# Designing a nanobody against a cotton phloem protein

The target is PHLOEM PROTEIN 2-LIKE A9-like from Gossypium, or possibly one domain of that protein.

Target sequence: MAKPIGSSTSSKNEKECAELVQVSWLEVTGVTPKLHASTYQITFQLSLEKGASGWTGAPVFLMAKVGKKGKYKWKKLEVEKLTRDPTDFPSVRDPFGVEIGNDQPDKRLYFGLYEVWSGRWKQGLKVYKATVKQIKK

Its site combines strand residues, including E27, F61, M63, W74 and Y114, with loop residues such as W25, Y72, V116 and W117. The binder is a nanobody of 119 residues, numbered sequentially rather than by an antibody scheme.

Starting nanobody: QVQLVESGGGLVQAGGSLRLSCAASGISVDEIVMGWYRQAPGKERELVAGILEDSELTYYADSVKGRFTISRDNAKNTVYLQMNSLKPEDTAVYYCAAYKLGSIKLKYWGQGTQVTVSS

Structure prediction before any mutation:
């Protein structure tokens, strides 16, 4: 089972990488502090090492919700299209944004990468960091 | 004592439709990840469609996208697989499965229902 990594190892101006070993179940998650009402973009920086396996056709999703009782919004990640170069997902061309409204009682984002259906052994995905960025309209 | 019971399988001509049902007891279908899987003779079990908790997230295998629709009826505590434009290649035993996020121990399987598509 993969463990979330970037939450405890990141430094502000340097990339730190966490490496996922063999997993049949992927849940790499994070929770923000309370945020202002606004729109936020979520990205994961990822790579797929040489010798990676098990990801072709696996339904991997970036998912996020506002508040612990919120409903997930999602975007599919095609892991097999990743290379060995660390790359942000989603690309700037097709961003994943979540809006926190003024009237929401819990203004924390709960988010993660999930593969919870296939049951296949997977290996070789590297997760470097997750970024939650407030965006200007 | 979570229990999943599939129904709705049967024999159908190519081009026809079937609706499979997965009735759940002991757990609410809006609190779990649900998936439909199928296994044809001599092949490994494969994911066909998935639906996440009380969300709009659905997933379809490429082989069924546009033809199959997964849905949920919370009042009946049941998940459905509407199968349209059936092909002989869709012949398999279909299983529903349920999983709770954050726990690898809570994966449950139904006993399966046979779908046979004749040419």
């Amino acid at each position: 089972m993969a463990k979330p990594i970037g939450s405890s190892t990141s430094s502000k101006n340097e990339k730190e990488c966490a490496e996922l070993v063999q997993v049949s179940w992927l849940e790499v998650t994070g929770v923000t502090p309370k945020l202002h009402a606004s729109t936020y973009q979520i990205t994961f920086q990822l790579s797929l090492e040489k010798g990676a396996s098990g990801w072709t056709g696996a339904p991997v999703f970036l998912m996020a919700k506002v508040g612990k009782k919120g409903k997930y919004k999602w975007k599919k990640l095609e892991v097999e299209k990743l290379t060995r170069d660390p790359t942000d997902f989603p690309s700037v061309r097709d961003p994943f944004g979540v809006e926190i409204g003024n009237d929401q009682p819990d203004k924390r984002l709960y988010f993660g990468l999930y593969e919870v259906w296939s049951g296949r052994w997977k290996q070789g995905l590297k997760v470097y960091k997750a970024t939650v960025k407030q965006i200007k309209k | 004592q979570v229990q999943l019971v599939e129904s709705g399988g049967g024999l159908v001509q190519a081009g026809g439709s079937l609706r499979l049902s997965c009735a759940a007891s002991g757990i609410s279908v809006d609190e779990i990840v649900m998936g439909w899987y199928r296994q044809a003779p001599g092949k490994e079990r494969e994911l066909v469609a998935g639906i996440l908790e009380d969300s709009e997230l659905t997933y379809y295998a490429d082989s069924v996208k546009g033809r199959f629709t997964i849905s949920r009826d919370n009042a009946k505590n049941t998940v459905y697989l509407q199968m349209n434009s059936l092909k002989p290649e869709d012949t398999a035993v279909y299983y529903c499965a349920a999983y709770k996020l954050g726990s690898i121990k809570l994966k449950y399987w139904g006993q399966g229902t046979q779908v046979t598509v004749s040419s």

At the outset, the binder's CDR1 and framework gather around target W117, CDR2 lies along F61, M63, Y72 and W74, and CDR3 reaches W25, E27, Y114 and V116. Every structure and binding outcome here comes from computation, not experiment. Each variant is compared with the parent, the best design so far.

## CDR2 and the neighbouring CDR3

Binder G50 in CDR2 only grazes target W117. What happens with G to Y at position 50?

Result: The variant ranks lower and is dropped. Y50 rests against W117, but binder L47, L52 and Y59 lose contact with target P59, Y72 and K76, respectively. A large ring may crowd its neighbours where glycine leaves room.

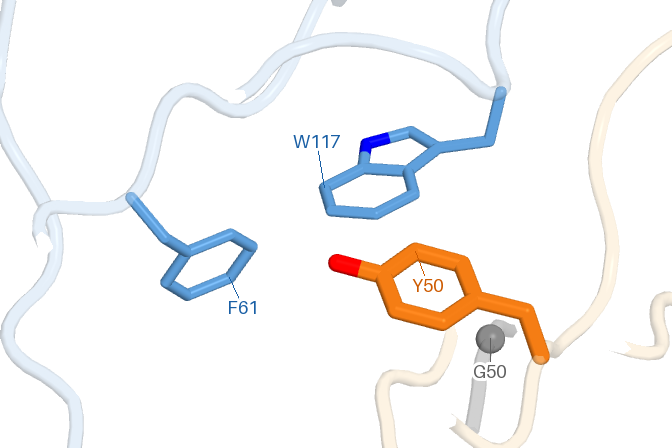
G to Y at position 50 near target F61 and W117, with the old side chain gray, the new one orange and target residues blue. Only one of the repeated predictions is pictured each time, with dashes for its possible hydrogen bonds; only those that persist from model to model count as bonds in the text.

Binder E56 in CDR2 makes only marginal contact with target W74. How does E to D at position 56 fare?

Result: Computed binding goes up, and this variant becomes the parent. D56 hydrogen-bonds to W74, although a few contacts of binder L47 and Y59 disappear. The shorter side chain probably holds the same charge at a better distance from the indole NH.

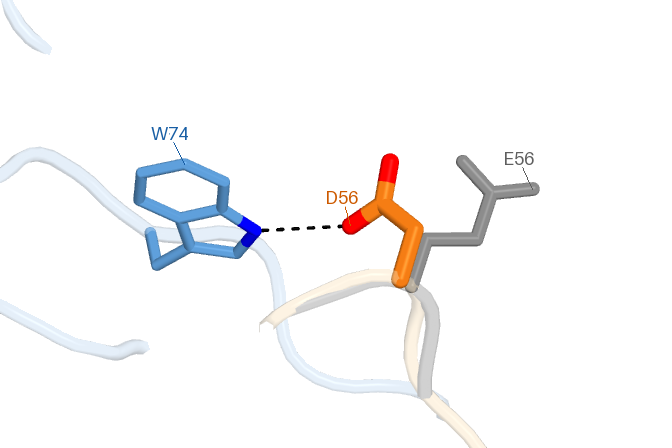
E to D at position 56, beside target W74.

Binder I51 in CDR2 brushes target W117, while L101 in CDR3 sits against Y72, Y114 and V116. What follows from I to L at position 51 together with L to R at position 101?

Result: The pair underperforms badly in silico and is discarded. L51 remains marginal, and R101 trades the hydrophobic contacts for a salt bridge with target E27. Binder D56 and Y59 also lose hydrogen bonds. The salt bridge may be poor compensation, though neither substitution is tested alone.

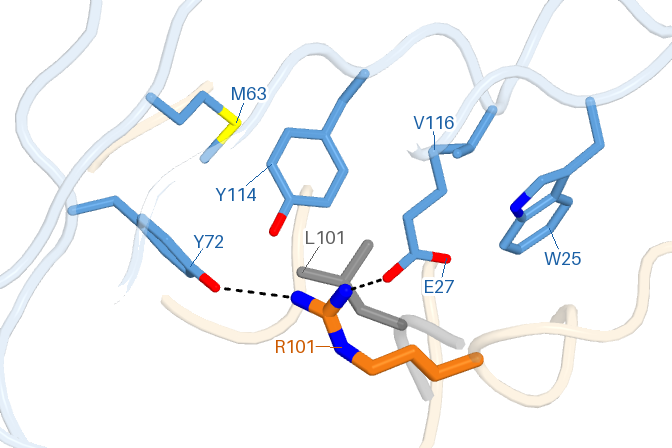
L to R at position 101, with target E27, Y72, Y114 and V116.

Binder L52 in CDR2 touches target M63 and Y72. Does W serve differently, with L to W at position 52?

Result: The ranking is essentially unchanged, so L52 stays. W52 extends to target Y114, V116 and W117, while binder V33 and L101 lose touch with V116. The gains and losses may cancel.

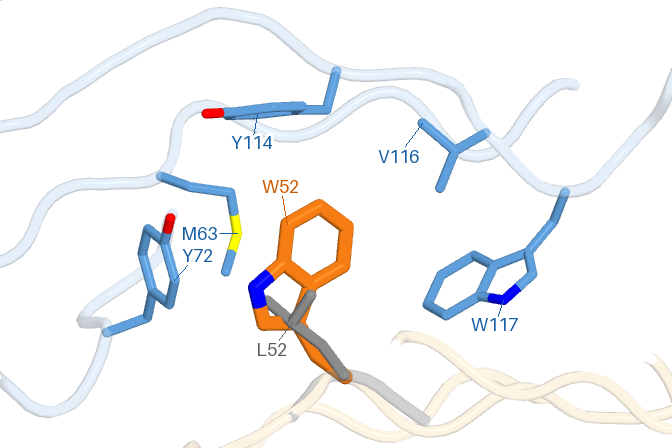
L to W at position 52, among target M63, Y72, Y114, V116 and W117.

## CDR3 around target W25 and V116

Binder K107 now lies against target W25. What is the effect of K to R at position 107?

Result: This variant outperforms the parent in silico and replaces it. R107 keeps the W25 contact and hydrogen-bonds to the backbone of target V116, while binder K105 meets target I5. Arginine's broad, flat tip plausibly lets it lie against a ring and donate a hydrogen bond at once.

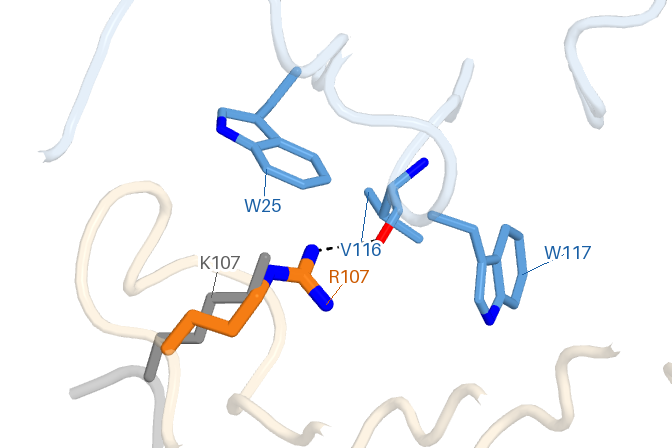
K to R at position 107, near target W25, V116 and W117.

Binder Y99 touches target V116 and hydrogen-bonds to its backbone. What does Y to I at position 99 do?

Result: Computed binding drops steeply, and Y99 is retained. I99 contacts target W25 and V116, but the nanobody settles into a different position, losing the hydrogen bonds from binder M34 to target W117 and from binder D56 to target W74. In this parent, the tyrosine may help hold the overall placement.

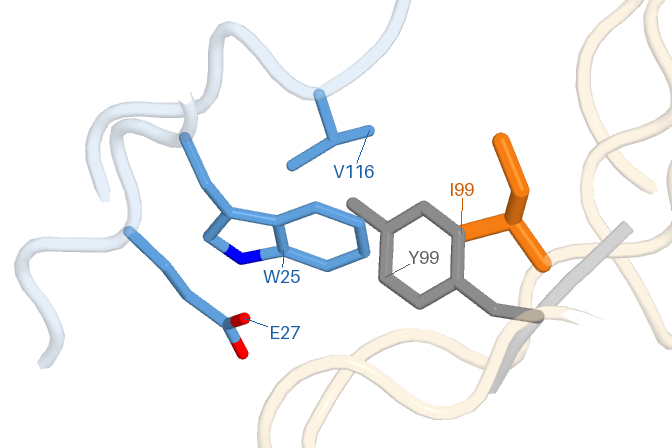
Y to I at position 99, with target W25, E27 and V116.

Binder K105 touches target I5, and L106 has no lasting partner on the target. What comes of K to R at position 105 plus L to E at position 106?

Result: The variant ranks about level with the parent and is not kept. Neither new side chain holds a contact with the target, which suggests that these positions contribute little.

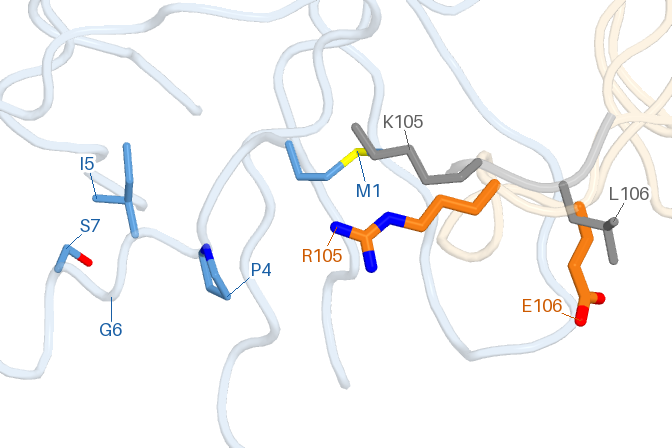
K to R at position 105 and L to E at position 106, near target M1, P4, I5, G6 and S7.

Binder K105 still meets target I5, while R107 engages W25 and the V116 backbone. What if they swap, with K to R at position 105 and R to K at position 107?

Result: The swap ranks lower and is set aside. R105 finds no stable partner, and K107 keeps W25 but lacks the hydrogen bond. Position 107 is the likelier cause, since this reverses the earlier gain there.

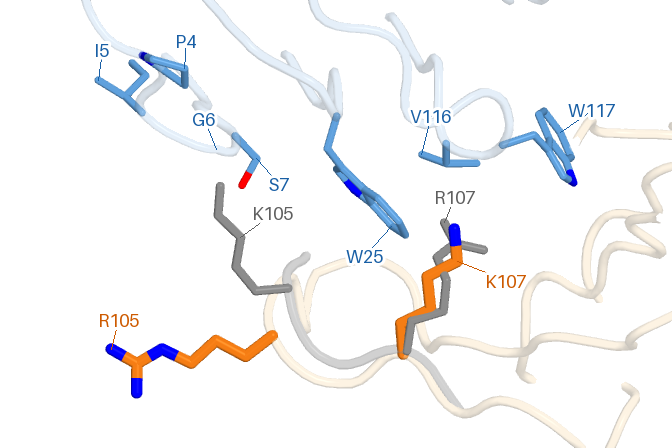
R to K at position 107 and K to R at position 105, with target I5, W25, V116 and W117.

## Target K69 to Y72 and the surrounding contacts

In CDR2, binder L52 now touches target M63, Y72 and W117, and D54 leans on K71. How do L to W at position 52 and D to N at position 54 behave together?

Result: The combination ranks higher and becomes the parent. W52 adds target Y114 and V116 to the leucine's contacts. N54 stays against K71, hydrogen-bonds to the backbone of K69 and G70, and pairs backbone to backbone with Y72. Binder Y99 moves its hydrogen bond from target V116 to E27.

An amide can donate hydrogen bonds to backbone carbonyls, which a carboxylate cannot. Since W52 alone made no difference in an earlier parent, the gain may come from N54 or from the pairing.

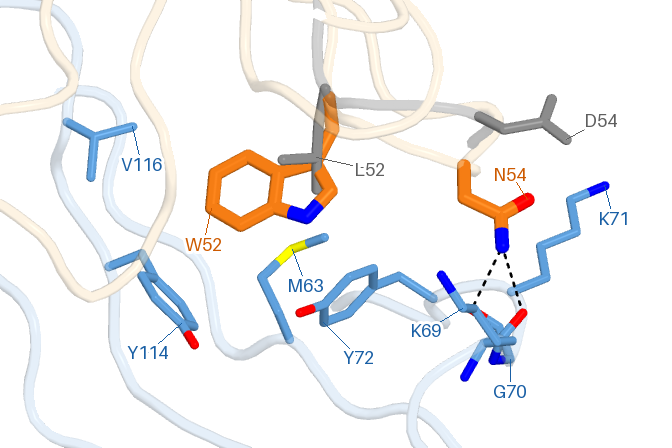
L to W at position 52 and D to N at position 54, with target M63, K69, G70, K71, Y72, Y114 and V116.

In this parent, binder K105 in CDR3 has no persistent target contact. Does K to R at position 105 matter on its own?

Result: Computed binding holds steady, and K105 stays. R105 is equally unengaged, which supports attributing the swap's loss to position 107.

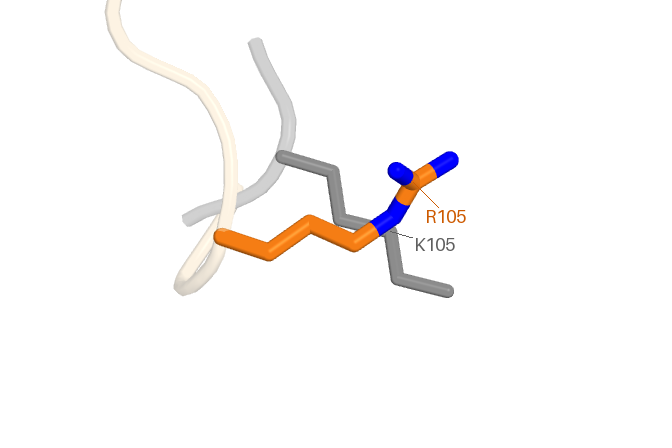
K to R at position 105, with no target residue near enough to draw.

Binder W52 spans target M63, Y72, Y114, V116 and W117. What happens with W to Q at position 52?

Result: The variant ranks far lower and is dropped. Q52 touches target Y72 and W74 and hydrogen-bonds to the Y72 backbone, but leaves the rest of the patch. The bond from binder M34 to target W117 also goes. A smaller, polar side chain seems a poor match for this hydrophobic surface.

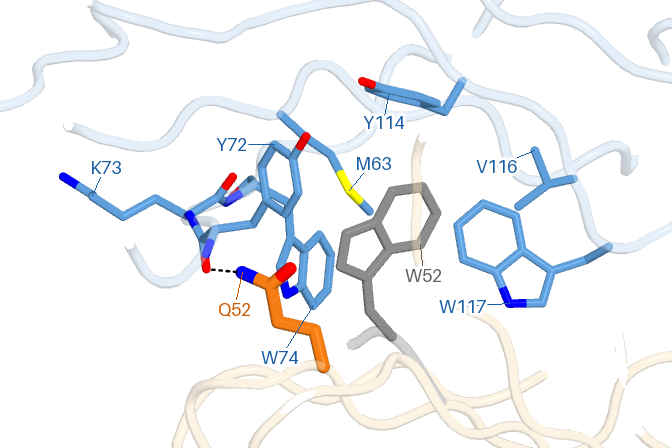
W to Q at position 52, with target M63, Y72, W74, Y114, V116 and W117.

Binder Y99 in CDR3 now hydrogen-bonds to target E27 and touches E27 and V116. How does Y to I at position 99 fare in this setting?

Result: There is no clear change in silico, and Y99 remains. I99 contacts target W25, V116 and W117, and binder L101 regains V116. The same substitution was very costly earlier, so perhaps the remodelled CDR2 now holds the nanobody in place with less help from Y99.

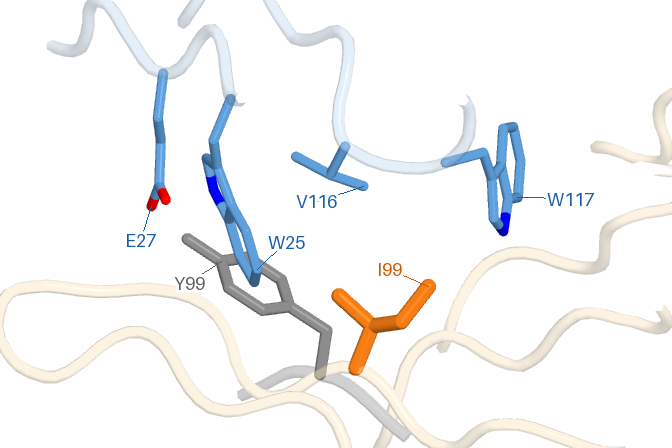
Y to I at position 99, near target W25, E27, V116 and W117.

Binder E53 in CDR2 rests on target Y72. What does removing its side chain, E to G at position 53, do?

Result: The two designs rank about the same, so the parent stands. G53 makes no lasting contact, but binder S55 takes up a place against Y72. That replacement may offset the loss.

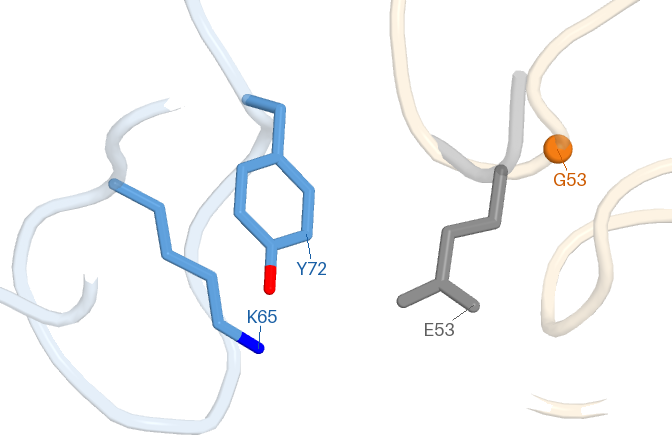
E to G at position 53, near target K65 and Y72.

## CDR2 along target F61, M63 and Y72

Binder L57 nestles among target F61, M63, W74 and W117. What follows from L to V at position 57?

Result: Computed binding falls sharply, and L57 is kept. V57 reaches only W74. Binder W52 gains F61 but leaves Y72, and the backbone hydrogen bonds from binder M34 to target W117 and from binder N54 to target Y72 disappear. Valine is probably too short to fill the space, letting the surrounding contacts slip.

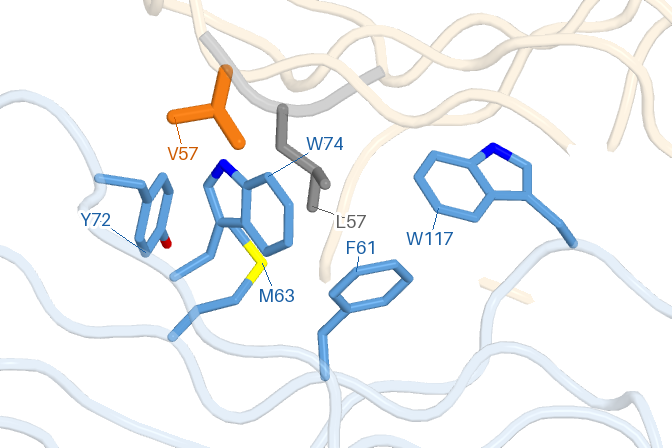
L to V at position 57, among target F61, M63, Y72, W74 and W117.

Binder W52 covers the patch from target M63 to W117, while N54 engages K69 through Y72. How do W to Y at position 52 and N to H at position 54 compare?

Result: This pair underperforms by a wide margin in silico and is discarded. Y52 touches target F61, M63 and W117 and hydrogen-bonds to W117, but gives up Y72, Y114 and V116. H54 engages only Y72, and binder M34 and Y37 lose contacts with W117. Either substitution, or both, could be responsible.

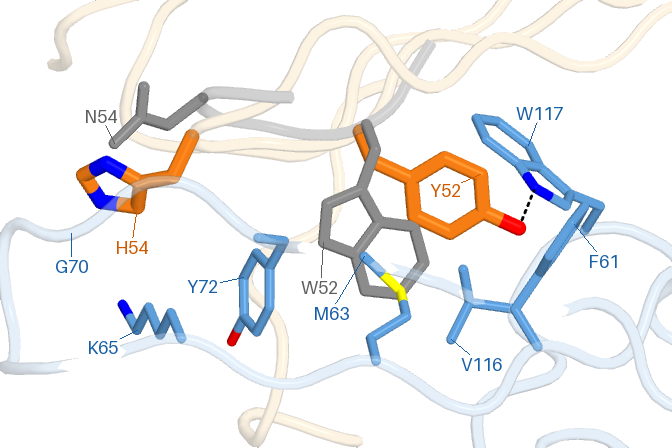
W to Y at position 52 and N to H at position 54, with target F61, M63, G70, Y72, V116 and W117.

The parent's W52 still contacts target M63, Y72, Y114, V116 and W117. What about W to R at position 52?

Result: It ranks much lower, so W52 stays. R52 retains only M63 and W117, and binder N54 loses its hold on target K69 and K71. Arginine has length, but its charge probably suits this nonpolar patch poorly.

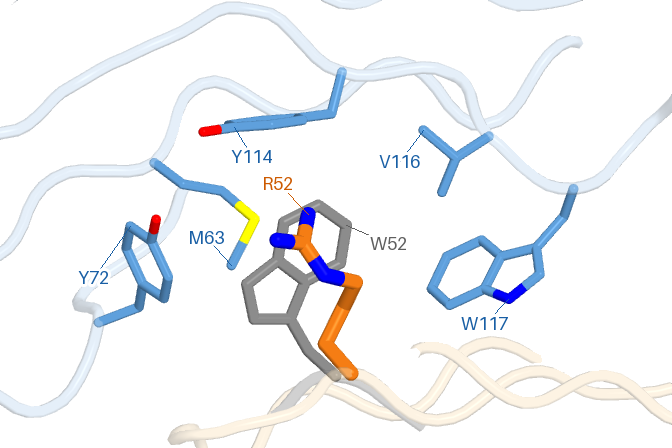
W to R at position 52, with target M63, Y72, Y114, V116 and W117.

Binder N54 touches target K71 and hydrogen-bonds to the backbone of K69, G70 and Y72. What is the effect of N to R at position 54?

Result: Computed binding is about unchanged, and N54 is retained. R54 lies against K69 and keeps the bonds to K69 and Y72, while giving up G70 and K71. Another side chain that can donate to this loop's backbone apparently serves as well.

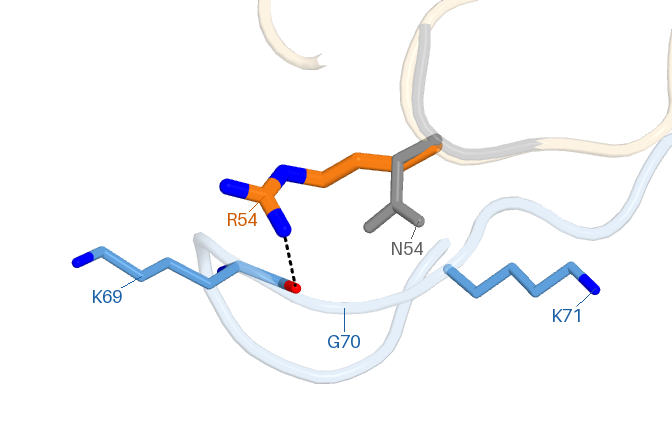
N to R at position 54, beside target K69, G70 and K71.

## What this target wants

The best design carries L to W at position 52, D to N at position 54, E to D at position 56 and K to R at position 107. It ranks far above the start, with a confidently predicted interface.

Final nanobody: QVQLVESGGGLVQAGGSLRLSCAASGISVDEIVMGWYRQAPGKERELVAGIWENSDLTYYADSVKGRFTISRDNAKNTVYLQMNSLKPEDTAVYYCAAYKLGSIKLRYWGQGTQVTVSS

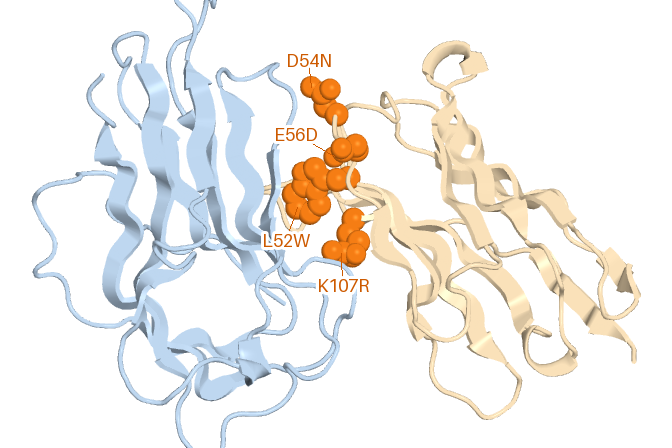
The final complex, with the target pale blue, the binder pale orange and side chains that differ from the start as orange spheres.

The predictions favor a hydrophobic CDR2 core, with binder W52 across target M63, Y72, Y114, V116 and W117, and binder L57 against F61, M63, W74 and W117. Around it they favor well-placed hydrogen bonds: binder N54 or R54 to the target's K69 to Y72 backbone, D56 to target W74, and R107 to the target's V116 backbone.

Binder V33, M34, Y37, L47 and Y59 surround target W117. They are never substituted, but the M34 backbone bond disappears in several of the poorest variants. Binder positions 53, 105 and 106 tolerate the substitutions tried, whereas replacing Y99 is harmless in one parent and very costly in another.

The predictions argue against tyrosine at binder position 50, glutamine or arginine at 52, valine at 57 and lysine at 107. More tentatively, because the evidence comes from paired substitutions, they also discourage arginine in place of L101 and the combination of Y52 with H54.